# Substitutions in a minibinder against an IS1 family transposase

The target is an IS1 family transposase from Flavobacteriaceae.

Target sequence: MKCKKCKGLAVKNGKQSNGRQRYYCKSCKCSFQRSYNYNAYEKDINRNIYLFLRESVGITATSRLLSISKTTVIKRIKMMASKIVKPILNEKYQYYELDEMRVVVDYKQNEAWITYAINRDTKRIVNFIVGRRTKRNLSIITKSVLQLYPKRVLTDRLRTYIKLIPKKQHDTRKKNTTIIERHNLTLRTHLKRLSRKTICFSKNFQMLEATLKLYIWGNQLNFNL

Starting binder sequence: MPLMRAEATFRSDDGRVSVRALVDVFVVRDRDGDVFLEANYELRIRSRRSGRFRLVESKRFNIRRNRGNLREIADEIFEIAFREFRRLLRRQ

Predicted structure:
Amino acid sequence: MKCKKCKGLAVKNGKQSNGRQRYYCKSCKCSFQRSYNYNAYEKDINRNIYLFLRESVGITATSRLLSISKTTVIKRIKMMASKIVKPILNEKYQYYELDEMRVVVDYKQNEAWITYAINRDTKRIVNFIVGRRTKRNLSIITKSVLQLYPKRVLTDRLRTYIKLIPKKQHDTRKKNTTIIERHNLTLRTHLKRLSRKTICFSKNFQMLEATLKLYIWGNQLNFNL
Amino acid sequence: MPLMRAEATFRSDDGRVSVRALVDVFVVRDRDGDVFLEANYELRIRSRRSGRFRLVESKRFNIRRNRGNLREIADEIFEIAFREFRRLLRRQ
Repeated sequence: MKCKKCKGLAVKNGKQSNGRQRYYCKSCKCSFQRSYNYNAYEKDINRNIYLFLRESVGITATSRLLSISKTTVIKRIKMMASKIVKPILNEKYQYYELDEMRVVVDYKQNEAWITYAINRDTKRIVNFIVGRRTKRNLSIITKSVLQLYPKRVLTDRLRTYIKLIPKKQHDTRKKNTTIIERHNLTLRTHLKRLSRKTICFSKNFQMLEATLKLYIWGNQLNFNL
Repeated sequence: MPLMRAEATFRSDDGRVSVRALVDVFVVRDRDGDVFLEANYELRIRSRRSGRFRLVESKRFNIRRNRGNLREIADEIFEIAFREFRRLLRRQ
């Protein structure tokens, strides 16, 4: 490593107890060390892409801020998402909420929805799906929640949910707008922002699904955050 | 909740001059929704006589480059801290 100011050779001079490399420059008669705590690893492209994703930064902005191609960002998101396994949740007998967001696709085509189920007590996502609002898709989400023996499942008054969720466990949203949980509003904002920045990068929503999977469950990739 | 926190420390051989810089980097959006980075920089100096680091400078930098690199951002700001360290050495 060269000293940036005197251009002299800076030599390694041992390590601190925390593993930081120390350097010494004879010309400047000084020692120096640098540390990049939390998300500061140079050249860890995957970790950096994930960190921007957590801040709802889209593919184009990520490419710009990391000085890597959009193709690389897309490839790395797909690779990371393929390694994610939906976590097994053992939180039973709790309160759950289903929420849906319409994703705007270009003016000629397919309306897509993001549907997710969230545990109101822990704020964890039980499952999500990207696609049309079909009975089949909604049953995937409701089945994921019902397997946890919920005390209540809160949904909109969509008649499909009435058919899919036993009446004794089913609550519908009517007037509860002023005490909406702040976490759900933040989550909706981030998911909406990500969908708008991702939808144009795949025709079959595979890129959106990968991005959301990484956003929701990417913490399992052990980036030391 | 910074995207990155980075620190640099420069010390003289005799321990009489030390300079420490802390950089926090955040994701920020402007009114138009454009994304940029904001680097918050603090410079601290310690002389042997005081024994404590004193804050001498606090600044913010907005970064909008197409080739932004988190480490390079911090390293450029650390050059400011190194320049101050060299200045203090000359006063010895």

All structures and binding outcomes described here are computational predictions, and none has been measured.

(1) Valine in place of binder Arg64, tryptophan in place of Arg65 and isoleucine in place of Leu70 are together likely a wash. Both loop arginines only graze target Arg64. In the mutant, Trp65 lies against target Phe52, Glu55 and Val57, and Ile70 on the helix meets target Tyr38 and Leu65. Losses elsewhere may offset these gains: binder Asp13 gives up its backbone hydrogen bond to target Lys29, and binder Arg86 leaves target Cys28. The starting design remains the current lead.

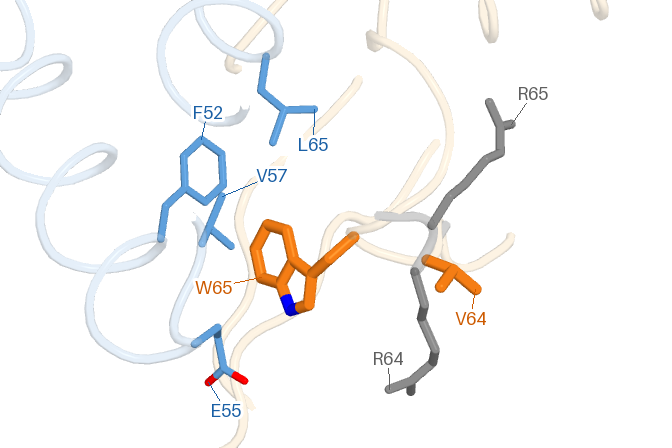
Tryptophan in place of Arg65 and valine in place of Arg64 near target Phe52, Glu55, Val57 and Leu65, with the old binder overlaid on the new pose (old side chains gray, new orange, target residues blue). Here and below, any dashes link polar atoms that lie close in one sampled model; the description keeps to bonds found in a majority of the models.

(2) The mutant with arginine in place of Ser18, arginine in place of Gly68 and glutamate in place of Phe82 is predicted to be affinity-enhancing. Position 18 makes no lasting contact either way, and loop position 68 trades a backbone hydrogen bond to target Ser67 for slight contact with target Arg64 and Leu65. On the helix, Phe82 rests on target Cys3 and Lys5, whereas Glu82 lies against Lys4. An acid plausibly suits this lysine-rich loop, but its contribution is not isolated. This mutant becomes the current lead.

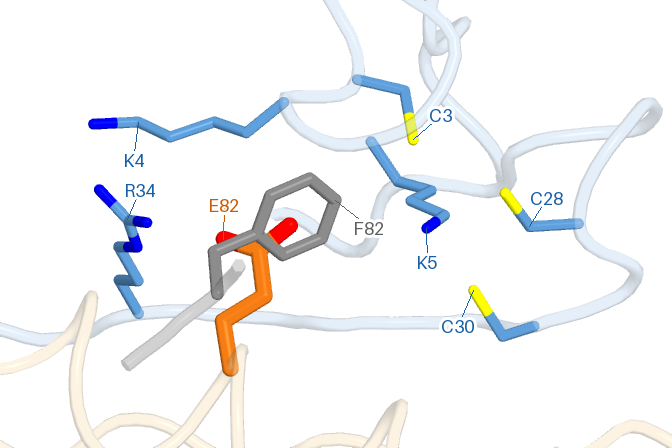
Glutamate in place of Phe82, with target Cys3, Lys4, Lys5 and their neighbours.

(3) The binder bearing leucine in place of Met4 and aspartate in place of Ser47 is expected to perform like the current lead. On the first strand, Leu4 keeps methionine's packing against target Tyr36 and Tyr38 and adds Asn37, suggesting that a similarly sized aliphatic side chain serves equally well. Position 47 stays out of the interface. Neither substitution is kept.

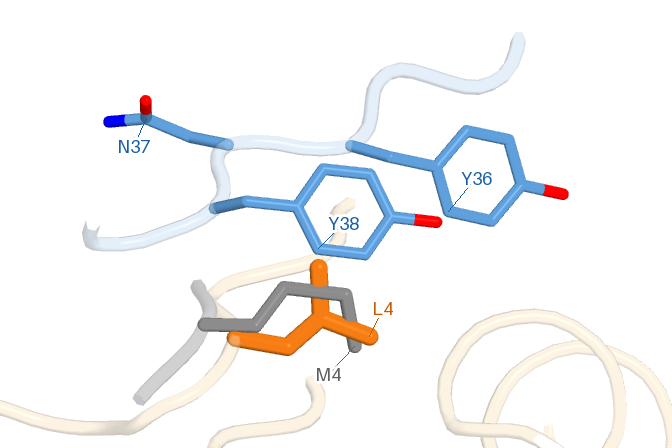
Leucine in place of Met4, with target Tyr36, Asn37 and Tyr38.

(4) With serine in place of Leu3 and tyrosine in place of Arg29, the binder is predicted to hold the target less firmly. Ser3 retains the backbone hydrogen bond to target Asn39 but loses leucine's contact with target Leu66. On the second strand, Tyr29 merely rests against target Glu55, where arginine forms a salt bridge. Either loss could be responsible, and both substitutions are dropped.

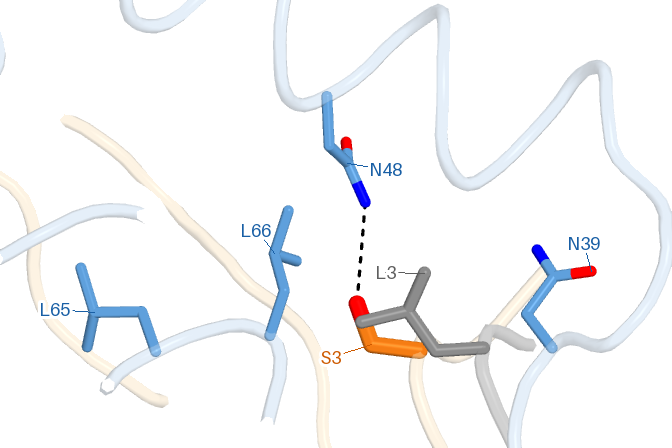
Serine in place of Leu3, with target Asn39, Asn48, Leu65 and Leu66.

(5) Predicted affinity goes down with tyrosine in place of Met4. Tyrosine touches target Tyr36, Asn37 and Tyr38, just as the tolerated leucine does, so the contacts alone do not explain the decline. A rigid, bulky ring may fit less comfortably than an aliphatic chain. Met4 stays.

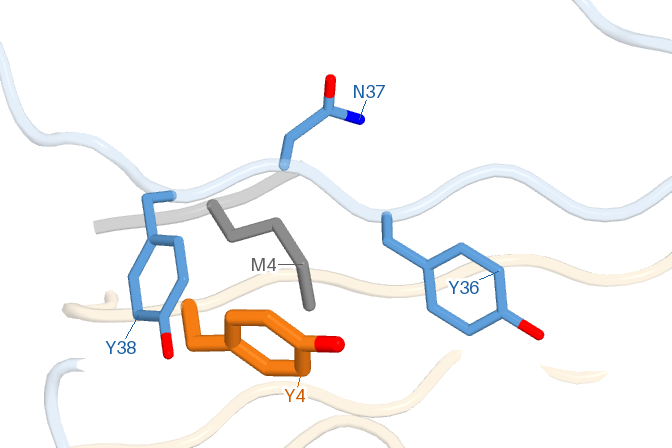
Tyrosine in place of Met4, with target Tyr36, Asn37 and Tyr38.

(6) Lysine in place of Leu37 is likely a setback. This third-strand position still meets target Leu65, and lysine adds hydrogen bonds to target Ser67 and the backbone of target Arg64. However, the binder shifts: its Leu3 loses target Asn39 and Leu66, and its Met4 loses target Tyr36. The new polar bonds apparently do not repay the cost of placing a charge at a hydrophobic contact. Leu37 is retained.

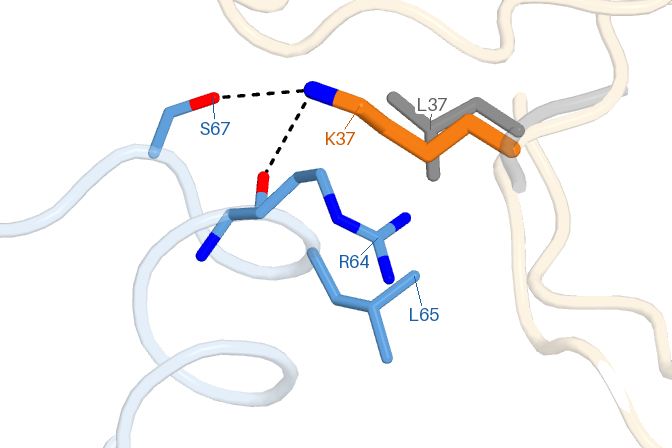
Lysine in place of Leu37 near target Arg64, Leu65 and Ser67, with the old binder overlaid on the new pose.

(7) The mutant with aspartate in place of Glu7, phenylalanine in place of Ala8 and leucine in place of Glu82 is computed to be affinity-lowering. In the current lead, Glu7 forms a salt bridge with target Arg20, Ala8 brushes target Gln33 and Arg34, and Glu82 meets target Lys4. The mutant cannot be placed reliably, so its contacts are unknown. A shorter acid, crowding by the ring or the lost charge could each contribute. None is carried forward.

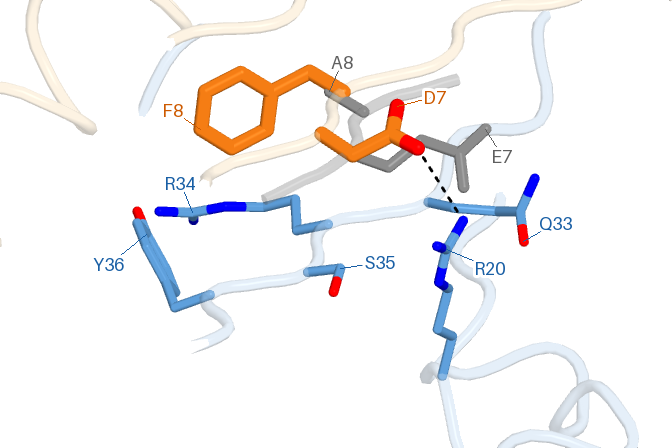
Aspartate in place of Glu7 and phenylalanine in place of Ala8, with target Arg20 and Gln33 through Tyr36.

(8) The binder bearing isoleucine in place of Asp13 is expected to match the current lead. This loop residue loses its hydrogen bond to target Tyr24, but still lies against Tyr24 and Lys29 and bonds to the Lys29 backbone. The carboxylate therefore seems dispensable, although Asp13 is kept.

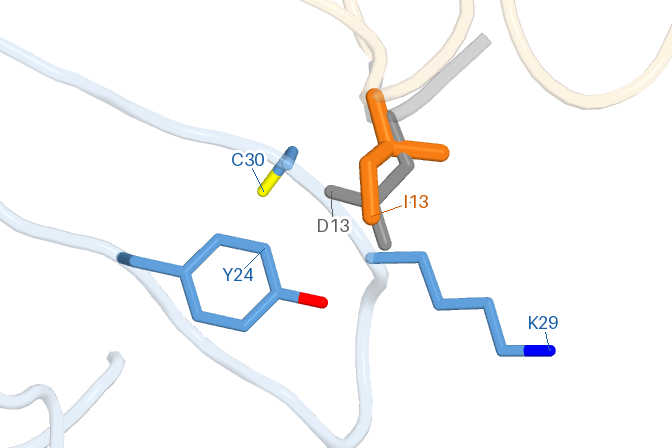
Isoleucine in place of Asp13, with target Tyr24, Lys29 and Cys30.

(9) With serine in place of Met4, the modelled binder holds the target less firmly. No trustworthy arrangement of the complex emerges. Serine is probably too small and polar to replace methionine against target Tyr36 and Tyr38. Together with the leucine and tyrosine mutants, this suggests a preference for a medium-sized aliphatic residue. The current lead stands.

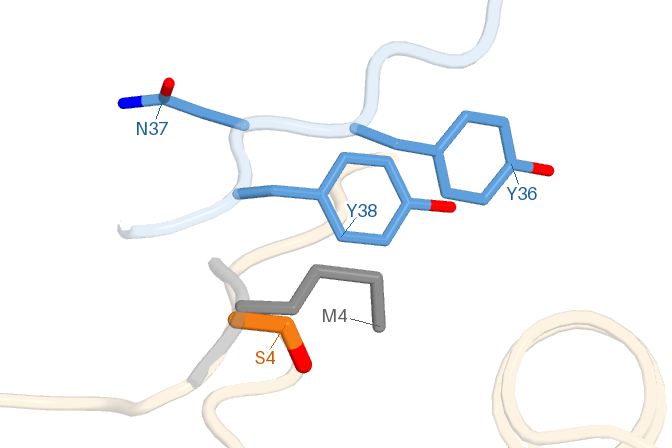
Serine in place of Met4 near target Tyr36, Asn37 and Tyr38, with the mutant overlaid on the earlier design's pose.

(10) Predicted affinity falls sharply with arginine in place of Glu82. Glutamate lies against target Lys4, whereas the mutant has no well-defined binding mode. Repulsion from target Lys4 and Lys5 is a reasonable inference, since both neutral phenylalanine and acidic glutamate are accommodated here. The substitution is discarded.

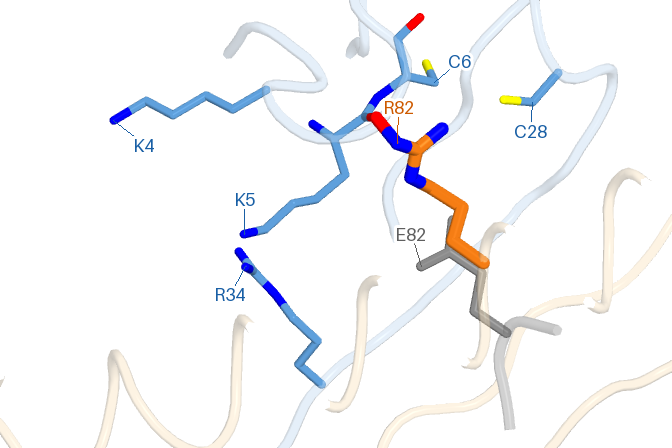
Arginine in place of Glu82, with target Lys4, Lys5, Cys6, Cys28 and Arg34.

(11) Asparagine in place of Thr9 is likely a wash. Both residues pair with target Gln33 through the backbone, an interaction that need not depend much on the side chain. Thr9 stays.

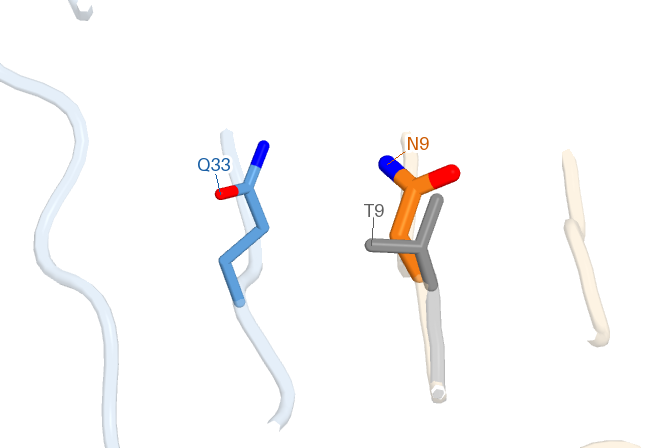
Asparagine in place of Thr9, with target Gln33.

(12) Isoleucine in place of Leu55 is predicted to be strongly affinity-enhancing. Neither residue makes lasting contact with the target from this fourth-strand position, yet binder Ile63 newly settles against target Phe52, Val57 and Leu65. Beta-branched isoleucine favours strand conformations and may help position the following loop, although the contacts do not establish that mechanism. This mutant becomes the current lead.

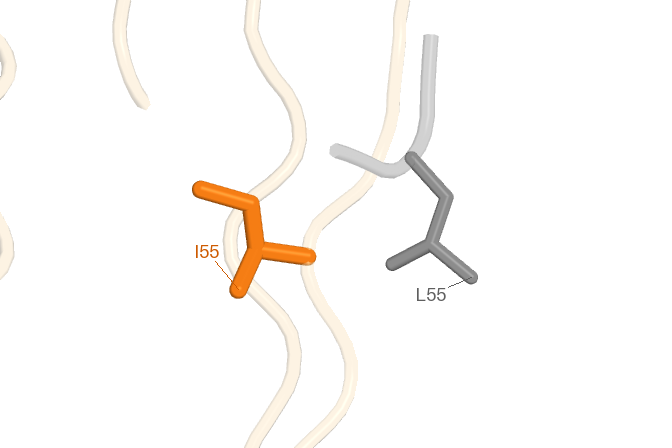
Isoleucine in place of Leu55, with the old binder overlaid on the new pose and no target residue near enough to show.

(13) The binder bearing tyrosine in place of Arg71 and phenylalanine in place of Glu82 is expected to outperform the current lead. On the helix, Tyr71 keeps the contact with target Tyr36 and also reaches target Ser67. Glu82 by now only skims target Lys4, and the restored Phe82 rests on Lys5. Neither substitution can be credited alone, but an acid at position 82 appears unnecessary. Both are carried forward.

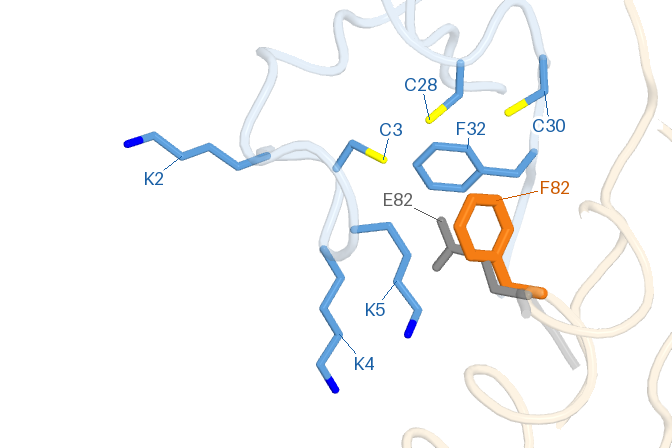
Phenylalanine in place of Glu82, with target Lys2 through Lys5, Cys28, Cys30 and Phe32.

(14) With tryptophan in place of Arg29, the binder is predicted to hold the target far less firmly. Arginine only brushes target Leu51, Glu55 and Leu225, while tryptophan covers Leu51, Phe52, Glu55 and Val57. Meanwhile, binder Val35 loses target Leu51 and Glu55, and binder Val27 loses target Asn48. The large ring seems to displace packing that already fits well. Arg29 is retained.

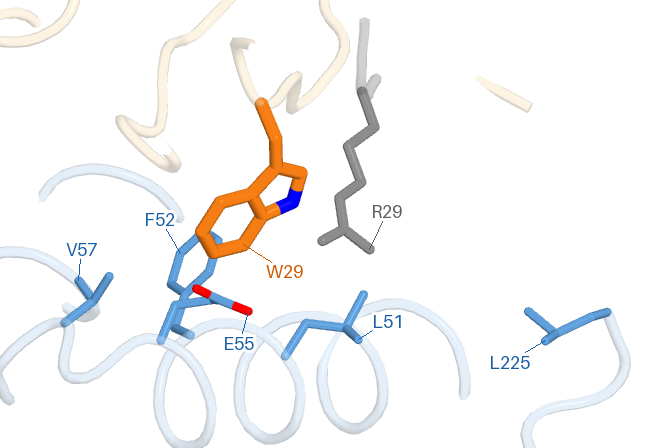
Tryptophan in place of Arg29, with target Leu51, Phe52, Glu55, Val57 and Leu225.

(15) Predicted affinity goes down with alanine in place of Arg11 and leucine in place of Phe78. Ala11 preserves the backbone pairing with target Ser31. On the helix, Leu78 keeps target Arg34 but loses the aromatic contact with Tyr36, and binder Ile63 leaves target Phe52 and Glu55. New salt bridges elsewhere apparently do not compensate, though the effects of the two substitutions cannot be separated. Neither is kept.

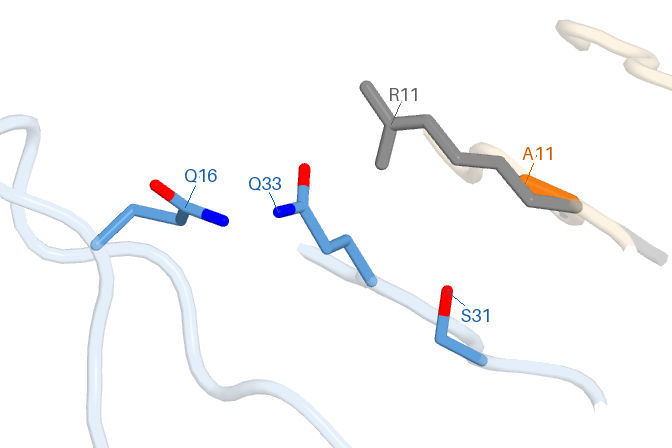
Alanine in place of Arg11, with target Gln16, Ser31 and Gln33.

The best design overall is mutant 13, which has a confidently modelled interface and is predicted to bind far better than the starting design. It differs from the start by Arg18, Ile55, Arg68 and Tyr71.

Final binder sequence: MPLMRAEATFRSDDGRVRVRALVDVFVVRDRDGDVFLEANYELRIRSRRSGRFRIVESKRFNIRRNRRNLYEIADEIFEIAFREFRRLLRRQ

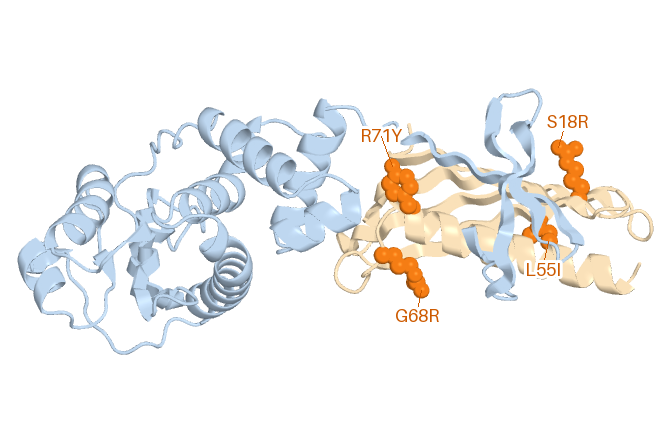
The whole final complex, with the target pale blue, the binder pale orange and side chains that differ from the start as orange spheres.

The predictions favour a binder whose first strand pairs with target Ser31 through Asn39, using the backbones of binder positions 3, 5, 7, 9 and 11. Along this strand, position 4 prefers methionine or leucine against target Tyr36. The best design also keeps Leu3, a small Ala8 and Glu7 opposite target Arg20, although these are tested only in combination. Position 9 tolerates asparagine, and loop position 13 tolerates isoleucine.

The favoured design covers the hydrophobic surface around target Phe52, Val57 and Leu65 with aliphatic binder residues Val27, Val35, Leu37 and Ile63, apparently aided from outside the interface by Ile55. On its helix, aromatic Tyr71 and Phe78 meet target Tyr36, and Asp75 forms a salt bridge with target Arg34. The predictions disfavour serine or tyrosine at binder position 4, a bulky aromatic at 29, lysine at 37 and arginine at 82, and they do not reward new contacts made at the expense of established packing.